An aspartate in a surface loop is the landmark of this site on the target, a DUF6884 domain-containing protein. The starting antibody Fv reaches it with arginines from both variable domains, VH and VL. Elsewhere in the site lie glutamates, lysines and a hydrophobic patch.

Target sequence: MKIVLISCVSKKAPQPMQAEELYQSPLFVKSLAYAKKLKPDAIYILSALHHLLPLDKVTAPYNLTLNTMSKKERTEWGKKVVEQLKQVTNLEKDTFVILAGENYLTPIQSHLKHLELPLKGMKIGERLQFLTNKTA

Starting binder: VH: EVQLVQSGAEVKKPGSSVKVSCKASGGTFNRYNYSWVRQAPGQGLEWMGVIRPRYGIVNYAQKFQGRVTITADESTSTAYMELSSLRSEDTAVYYCARSGDDYGGLGYWGQGTLVTVSS VL: NFMLTQPHSVSESPGKTVTISCTRSSGSFEYDEVQWYQQRPGSAPTTVIYENNKRPSGVPDRFSGSIDSSSNSASLTISGLKTEDEADYYCQSDALLLRIKVFGGGTKLTVL

In silico complex, binder last:
Amino acid sequence: MKIVLISCVSKKAPQPMQAEELYQSPLFVKSLAYAKKLKPDAIYILSALHHLLPLDKVTAPYNLTLNTMSKKERTEWGKKVVEQLKQVTNLEKDTFVILAGENYLTPIQSHLKHLELPLKGMKIGERLQFLTNKTA
Amino acid sequence: EVQLVQSGAEVKKPGSSVKVSCKASGGTFNRYNYSWVRQAPGQGLEWMGVIRPRYGIVNYAQKFQGRVTITADESTSTAYMELSSLRSEDTAVYYCARSGDDYGGLGYWGQGTLVTVSS
Amino acid sequence: NFMLTQPHSVSESPGKTVTISCTRSSGSFEYDEVQWYQQRPGSAPTTVIYENNKRPSGVPDRFSGSIDSSSNSASLTISGLKTEDEADYYCQSDALLLRIKVFGGGTKLTVL
Repeated sequence: MKIVLISCVSKKAPQPMQAEELYQSPLFVKSLAYAKKLKPDAIYILSALHHLLPLDKVTAPYNLTLNTMSKKERTEWGKKVVEQLKQVTNLEKDTFVILAGENYLTPIQSHLKHLELPLKGMKIGERLQFLTNKTA
Repeated sequence: EVQLVQSGAEVKKPGSSVKVSCKASGGTFNRYNYSWVRQAPGQGLEWMGVIRPRYGIVNYAQKFQGRVTITADESTSTAYMELSSLRSEDTAVYYCARSGDDYGGLGYWGQGTLVTVSS
Repeated sequence: NFMLTQPHSVSESPGKTVTISCTRSSGSFEYDEVQWYQQRPGSAPTTVIYENNKRPSGVPDRFSGSIDSSSNSASLTISGLKTEDEADYYCQSDALLLRIKVFGGGTKLTVL
């Protein structure tokens, strides 16, 4: 299977809604649009609070981010994400396309056999431009 | 107000099919998920399946896989459940239920539809 | 998939506290949410607890929900029991990633 994982960022809608509508930053919106264009078997959000989050889960706004966590806290977060992924994917055979920042990728990376990292080496402005070009 | 109004009671023969309707009002139909839950006389609640109209996704309980079909019509704000190859054990009240306003649990329930399967 | 096991019946006197348990056979409640429903005879169920421990508007605060990870169980606690609380109570888990719902067998609460 082809699985896309998108990290969440800070800007959120002010009330509970389905997760794909909750996250409103330009980076998230463009990443989701690109992810849908890849026609993957599934798309999940990597959430600091909710770990592995499907797009249709009604989710309240929150102010937690891995960017402010310690390395130990990120590692524990990653273990929980991997446990959830085992329920719905094959960590050895499935391909994981990562549209996430380094703090979200690093704790899960070693558990995923087949990774695609289309944003690797890009800074935020470069990522936005790449995603815009791919979804025009 | 949120309301789920179901079609009326039905009497069916074994081997036939039944299709129950559930008309939703008081919200945007595609914003919510609709489950079907049945209850045989004197028995507990049994989840049959869910439709997620916004995503076009349907999931069934394994017990009903192959006999149940759940559909939705956005233009009429109506969900449907069809159960085929009916048996006497399928005699039950069939409920439709919608997700809560701000949560995924079954926040609103229809009045129920009695389906009686007898020869 | 997993099963949810509830006691068949519980009873308690008006004014007292009762706890109804719900034990999950496999997997963990940590990743999935628990709902509790009340059903009076002849009526459709109504939600008394959602998302493990939250109450819908209009449900009195004497209804509370909890999770115990060590026993992999959920509990509905009703304090200050009233005769109107006499009903069947169902736990239900949302297996979120699997997109399925599982009901417990139900518990008949008798208020004596």

All structures here are predicted, and every effect on binding is computed from them rather than measured. Numbering is sequential along each chain, and residues without a VH or VL label belong to the target.

At the start, VH Arg52 and VL Arg99 form salt bridges with that aspartate, Asp56. VH Arg54 and VH Tyr55 engage the region of Gln18, Glu20 and Glu21, while VL Leu97 lies against Tyr44, Leu52, Pro54 and Gln84. Each step is built on the best design so far, called the reference, and compared with it.

## Step 1: VH Ser99Lys

The VH Ser99Lys variant's predicted affinity probably sinks below that of the reference. This CDR-H3 serine has no lasting contact with the target, and the variant cannot be placed reliably, so contacts do not explain the loss. The serine stays.

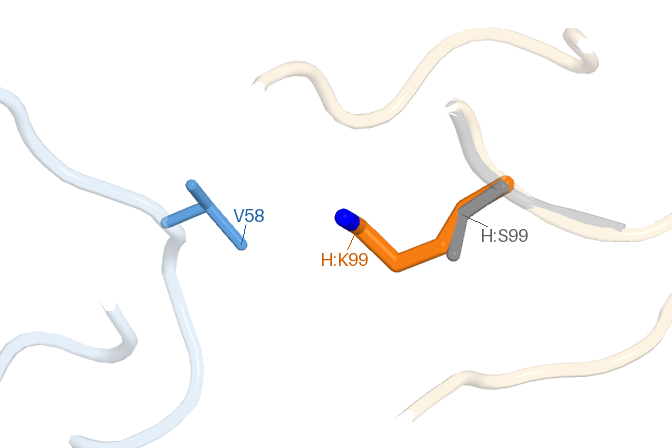
VH Ser99Lys is overlaid on the earlier pose near target Val58, with the old side chain gray, the new one orange and the target's residues blue. In every panel, a dashed line is a polar contact in that particular model; a bond that most other predictions lack is treated as absent in the text.

## Step 2: VH Tyr55Phe and VL Glu33Gln

Carrying VH Tyr55Phe and VL Glu33Gln, the binder is predicted to bind worse than the reference. In CDR-H2, VH Tyr55 hydrogen-bonds to Gln18 and Glu20, and in CDR-L1, VL Glu33 pairs with Lys57. The changes roughly preserve shape but remove a hydroxyl and a charge. Either loss could matter, though the variant's binding geometry is uncertain. Neither change is kept.

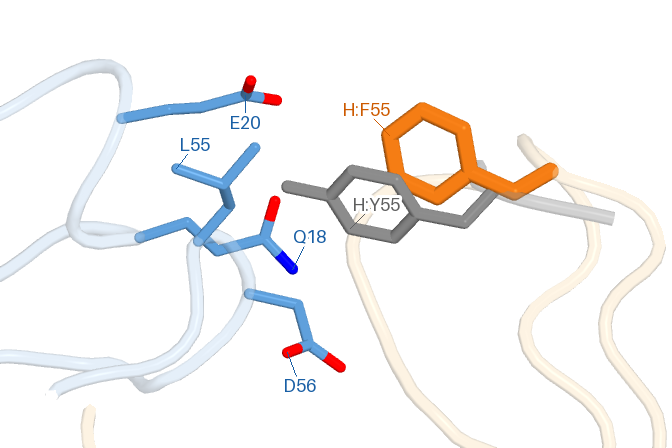
VH Tyr55Phe is overlaid on the earlier pose beside target Gln18, Glu20, Leu55 and Asp56.

## Step 3: VH Asn33Ala

The binder bearing VH Asn33Ala outperforms the reference in the prediction. Neither side chain at this CDR-H1 position holds a steady contact with the target, so the benefit may be indirect, perhaps through the way neighbouring loops settle around a smaller residue. The alanine is carried forward.

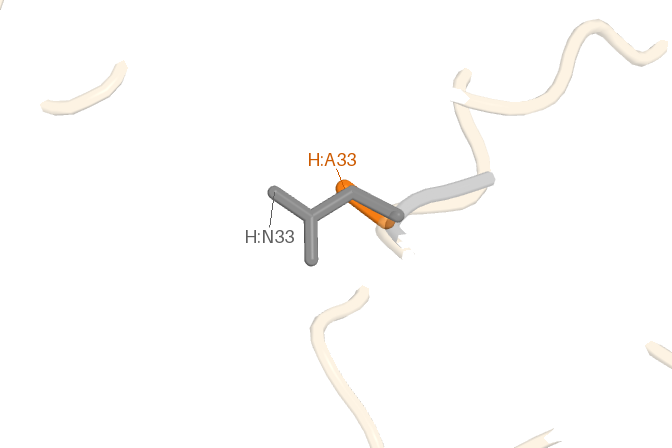
VH Asn33Ala is shown with no target residue near enough to draw.

## Step 4: VH Arg54Tyr and VH Tyr103Met

In this binder, VH Arg54Tyr with VH Tyr103Met sharply reduces predicted binding. The CDR-H2 arginine forms salt bridges with Glu20 and Glu21 and hydrogen-bonds to Gln18, whereas the CDR-H3 tyrosine only grazes Val58. Removing a positive charge from the acidic patch is the likelier cause, but the changes come together and give no dependable pose. Both are dropped.

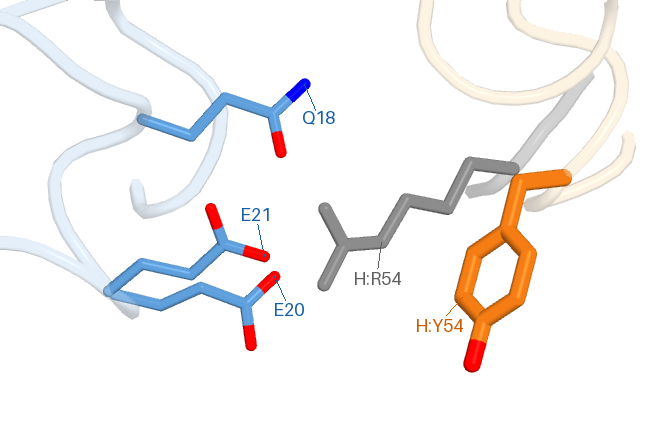
VH Arg54Tyr is overlaid on the earlier pose beside target Gln18, Glu20 and Glu21.

## Step 5: VH Tyr55Asn

The computed affinity of the VH Tyr55Asn variant, set against the reference, comes out behind. Besides hydrogen bonding, the tyrosine rests against Gln18, Glu20 and Asp56. Asparagine is polar too, but probably too short to cover that surface, although the variant's placement is unresolved. The tyrosine remains.

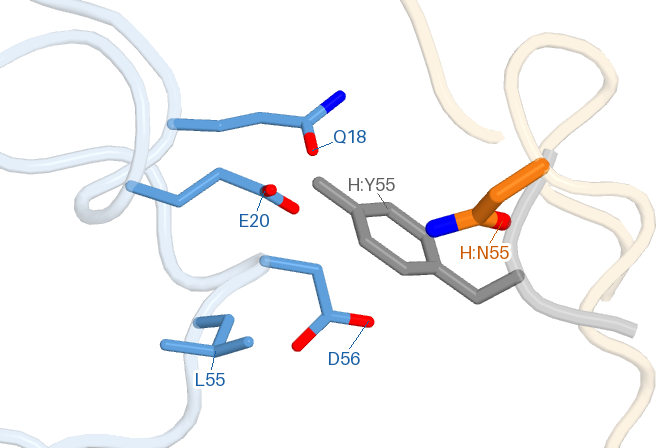
VH Tyr55Asn is shown with target Gln18, Glu20, Leu55 and Asp56.

## Step 6: VL Leu96Val

For the modelled complex, VL Leu96Val is an affinity-enhancing change. Leucine and valine at this CDR-L3 position both sit against Pro54 and Lys57, so no new partner accounts for the gain. The shorter, beta-branched side chain may simply fit more comfortably. The valine joins the reference.

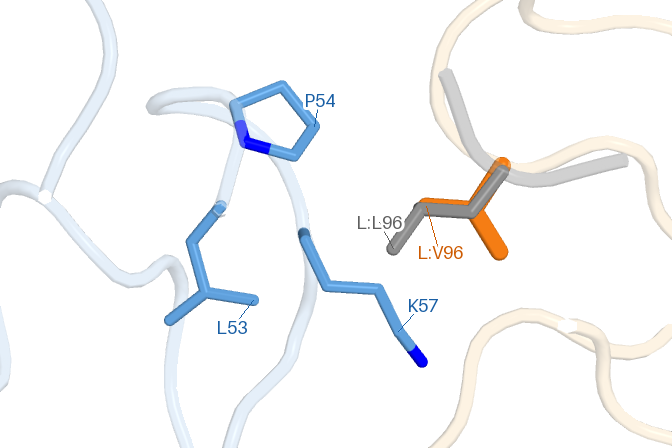
VL Leu96Val is shown with target Leu53, Pro54 and Lys57.

## Step 7: VL Glu30Lys and VL Tyr31Asn

With VL Glu30Lys and VL Tyr31Asn, predicted affinity probably falls below that of the reference. The charge reversal in CDR-L1 trades a salt bridge to Lys80 for one to Glu83. Next door, the tyrosine's packing against His51, Lys80 and Gln84 gives way to an asparagine touching Gln87. VH Tyr55 also loses its hydrogen bonds to Gln18 and Glu20. Lost aromatic cover of the target helix is a plausible cost, but neither change can be singled out, and both are discarded.

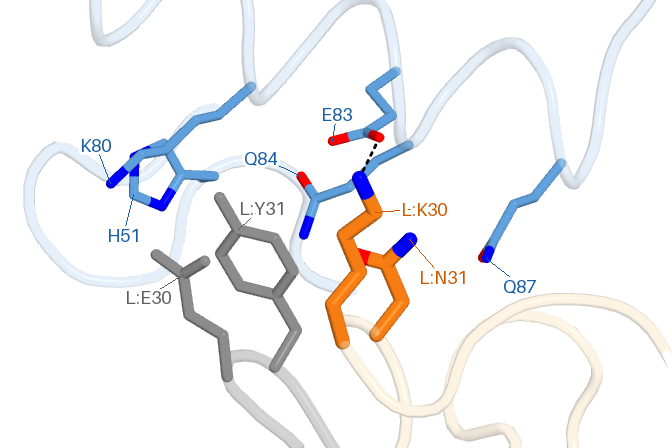
VL Glu30Lys and VL Tyr31Asn are shown with target His51, Lys80, Glu83, Gln84 and Gln87.

## Step 8: VL Tyr31Phe

Carrying VL Tyr31Phe, the binder is expected to bind better than the reference. The ring stays against Lys80 and Gln84 but leaves His51, suggesting that this helix suits an aromatic face and has no need for the hydroxyl. The gain comes even though VL Glu30 now lies near the like-charged Glu83 and VH Tyr55 loses its hydrogen bond to Gln18. The phenylalanine is kept.

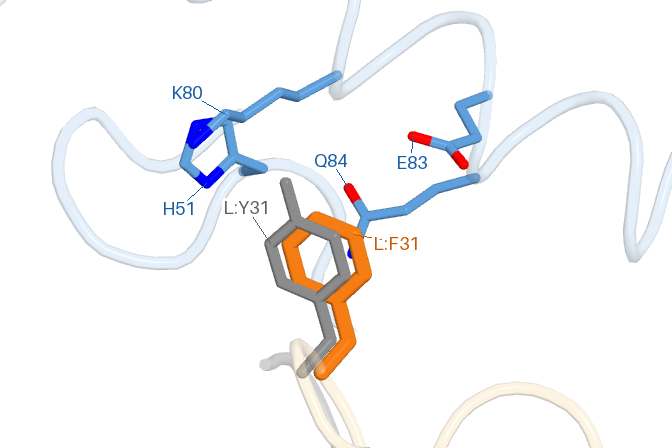
VL Tyr31Phe is shown with target His51, Lys80, Glu83 and Gln84.

## Step 9: VH Ser99Lys

The binder bearing VH Ser99Lys, now on the updated reference, is predicted to underperform by a wide margin. Where serine has no steady partner, lysine merely brushes Val58. VH Tyr55 regains its hydrogen bond to Gln18 but loses its packing against Leu55. Together with step 1, this suggests that a long, charged side chain disturbs the base of CDR-H3. The serine again stays.

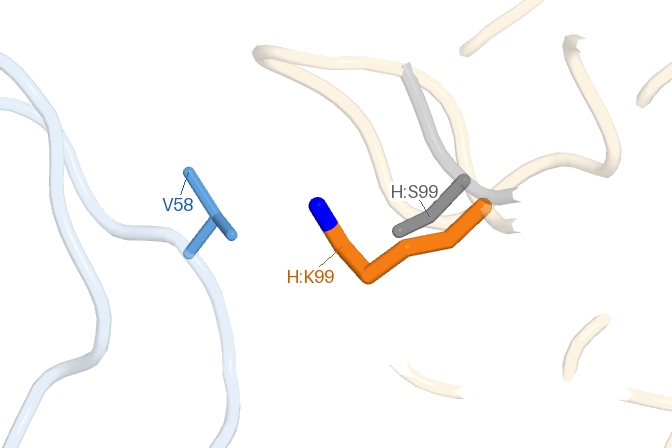
VH Ser99Lys is shown with target Val58.

## Step 10: VH Ile57Tyr

In this binder, VH Ile57Tyr reduces computed binding. The CDR-H2 isoleucine scarcely reaches Asp56, while tyrosine lies against it, and VH Tyr55 recovers its hydrogen bond to Gln18. These contacts do not explain the decline, a reminder that more contact need not mean a better interface. The isoleucine is retained.

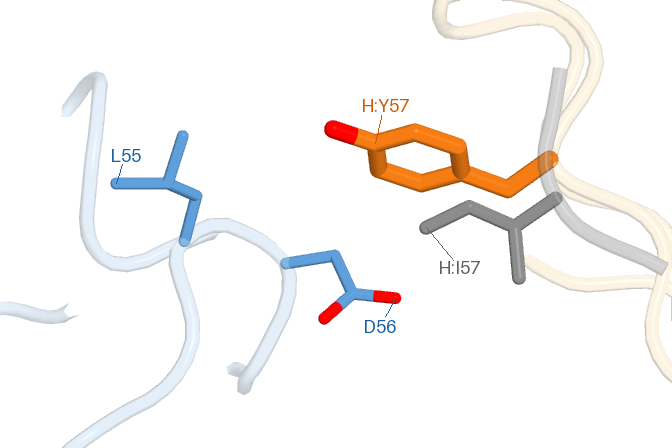
VH Ile57Tyr is shown with target Leu55 and Asp56.

## Step 11: VH Tyr55Lys and VL Phe31Gln

The predicted affinity of the variant with VH Tyr55Lys and VL Phe31Gln comes out far behind the reference. The VH ring covers Gln18, Glu20, Leu55 and Asp56, and the VL ring covers Lys80 and Gln84. Flexible polar side chains probably cannot replace that packing, although no trustworthy pose emerges and their effects cannot be separated. Neither change is adopted.

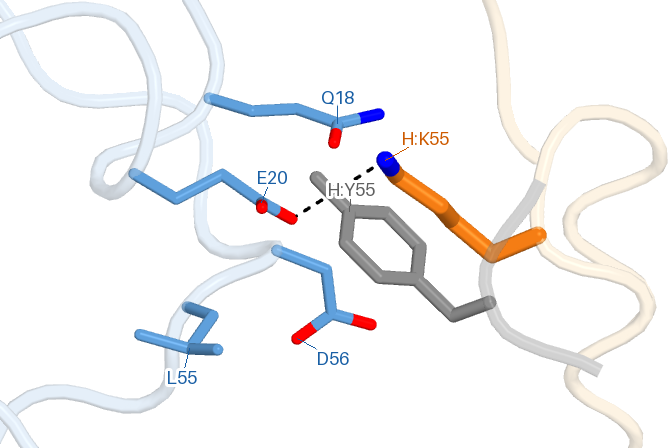
VH Tyr55Lys is shown with target Gln18, Glu20, Leu55 and Asp56.

## Step 12: VH Asp102Ser

For the modelled complex, VH Asp102Ser is a roughly affinity-neutral change. Both side chains at this CDR-H3 position rest against Pro16, a contact that apparently needs no charge. The reference keeps its aspartate.

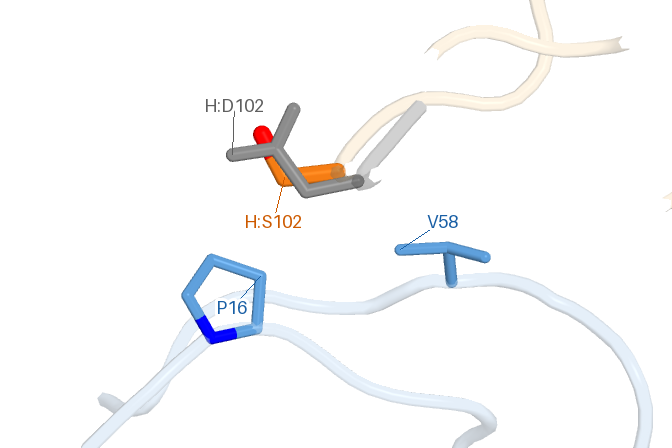
VH Asp102Ser is shown with target Pro16 and Val58.

## Step 13: VL Glu33Tyr

The VL Glu33Tyr variant's computed affinity probably drops below that of the reference. Tyrosine still touches Lys57 but cannot form the glutamate's salt bridge. VH Tyr55 regains its hydrogen bond to Gln18, and VL Glu30 is no longer close to Glu83, yet the lost charge pair seems to matter more. The glutamate stays.

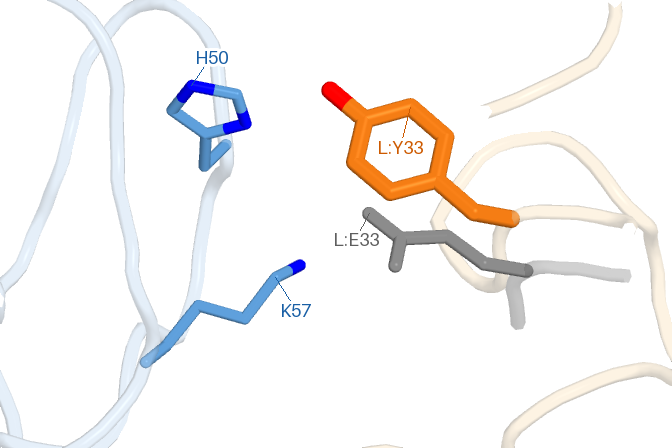
VL Glu33Tyr is shown with target His50 and Lys57.

## Step 14: VH Arg52Lys and VL Leu98Gly

Carrying VH Arg52Lys and VL Leu98Gly, the binder is predicted to bind better than the reference. In CDR-H2, lysine preserves the arginine's packing and salt bridge with Asp56. In CDR-L3, glycine gives up the leucine's glancing contact with Gln87 and Val88.

The surrounding contacts shift. VL Leu97 now reaches Val88, VL Arg99 exchanges its Asp56 salt bridge for a hydrogen bond to Tyr44, and VL Val96 leaves Pro54 and Lys57. VH Tyr55 gains a hydrogen bond to the Leu55 backbone. Glycine may let CDR-L3 reseat itself, but the credit belongs to the pair, and both changes are kept.

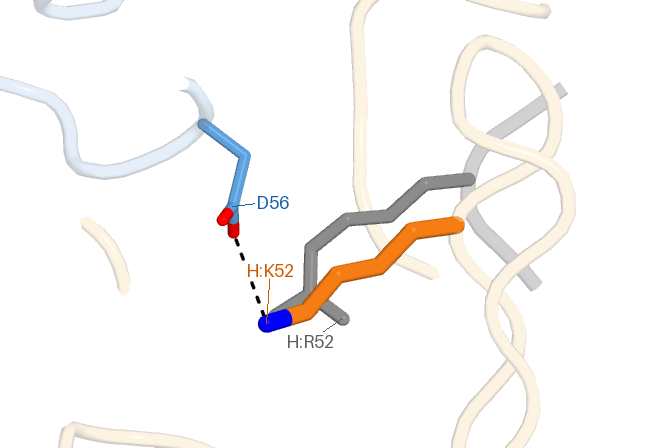
VH Arg52Lys is shown with target Asp56.

## What the target wants

The step 14 design is the best overall, with predicted binding far better than the start and a moderately confident interface. It carries VH Asn33Ala, VH Arg52Lys, VL Tyr31Phe, VL Leu96Val and VL Leu98Gly.

Final binder: VH: EVQLVQSGAEVKKPGSSVKVSCKASGGTFNRYAYSWVRQAPGQGLEWMGVIKPRYGIVNYAQKFQGRVTITADESTSTAYMELSSLRSEDTAVYYCARSGDDYGGLGYWGQGTLVTVSS VL: NFMLTQPHSVSESPGKTVTISCTRSSGSFEFDEVQWYQQRPGSAPTTVIYENNKRPSGVPDRFSGSIDSSSNSASLTISGLKTEDEADYYCQSDAVLGRIKVFGGGTKLTVL

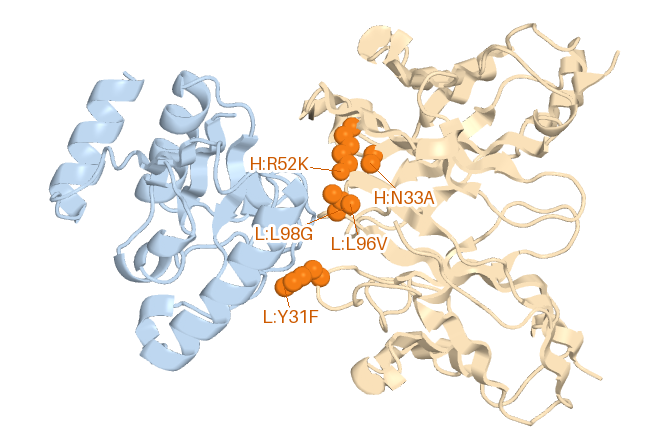
The final complex shows the target in pale blue, the binder in pale orange and the side chains that differ from the start as orange spheres.

The predictions favor designs with matched charges: a basic side chain at VH 52 for Asp56, arginine at VH 54 for Glu20 and Glu21, and glutamates at VL 33 and VL 30 for Lys57 and Lys80. Of these, only VL 33 is tested alone. For packing, they favor tyrosine at VH 55, phenylalanine at VL 31 against the helix, and the unchanged VL Leu97 on Tyr44, Leu52 and Val88.

Around these contacts, smaller residues fare well: alanine at VH 33, serine at VH 99, valine at VL 96 and, alongside VH Lys52, glycine at VL 98. VH 102 accepts aspartate or serine. The predictions argue against lysine at VH 99, tyrosine at VH 57 or VL 33, and trading the rings at VH 55 and VL 31 for nonaromatic polar side chains.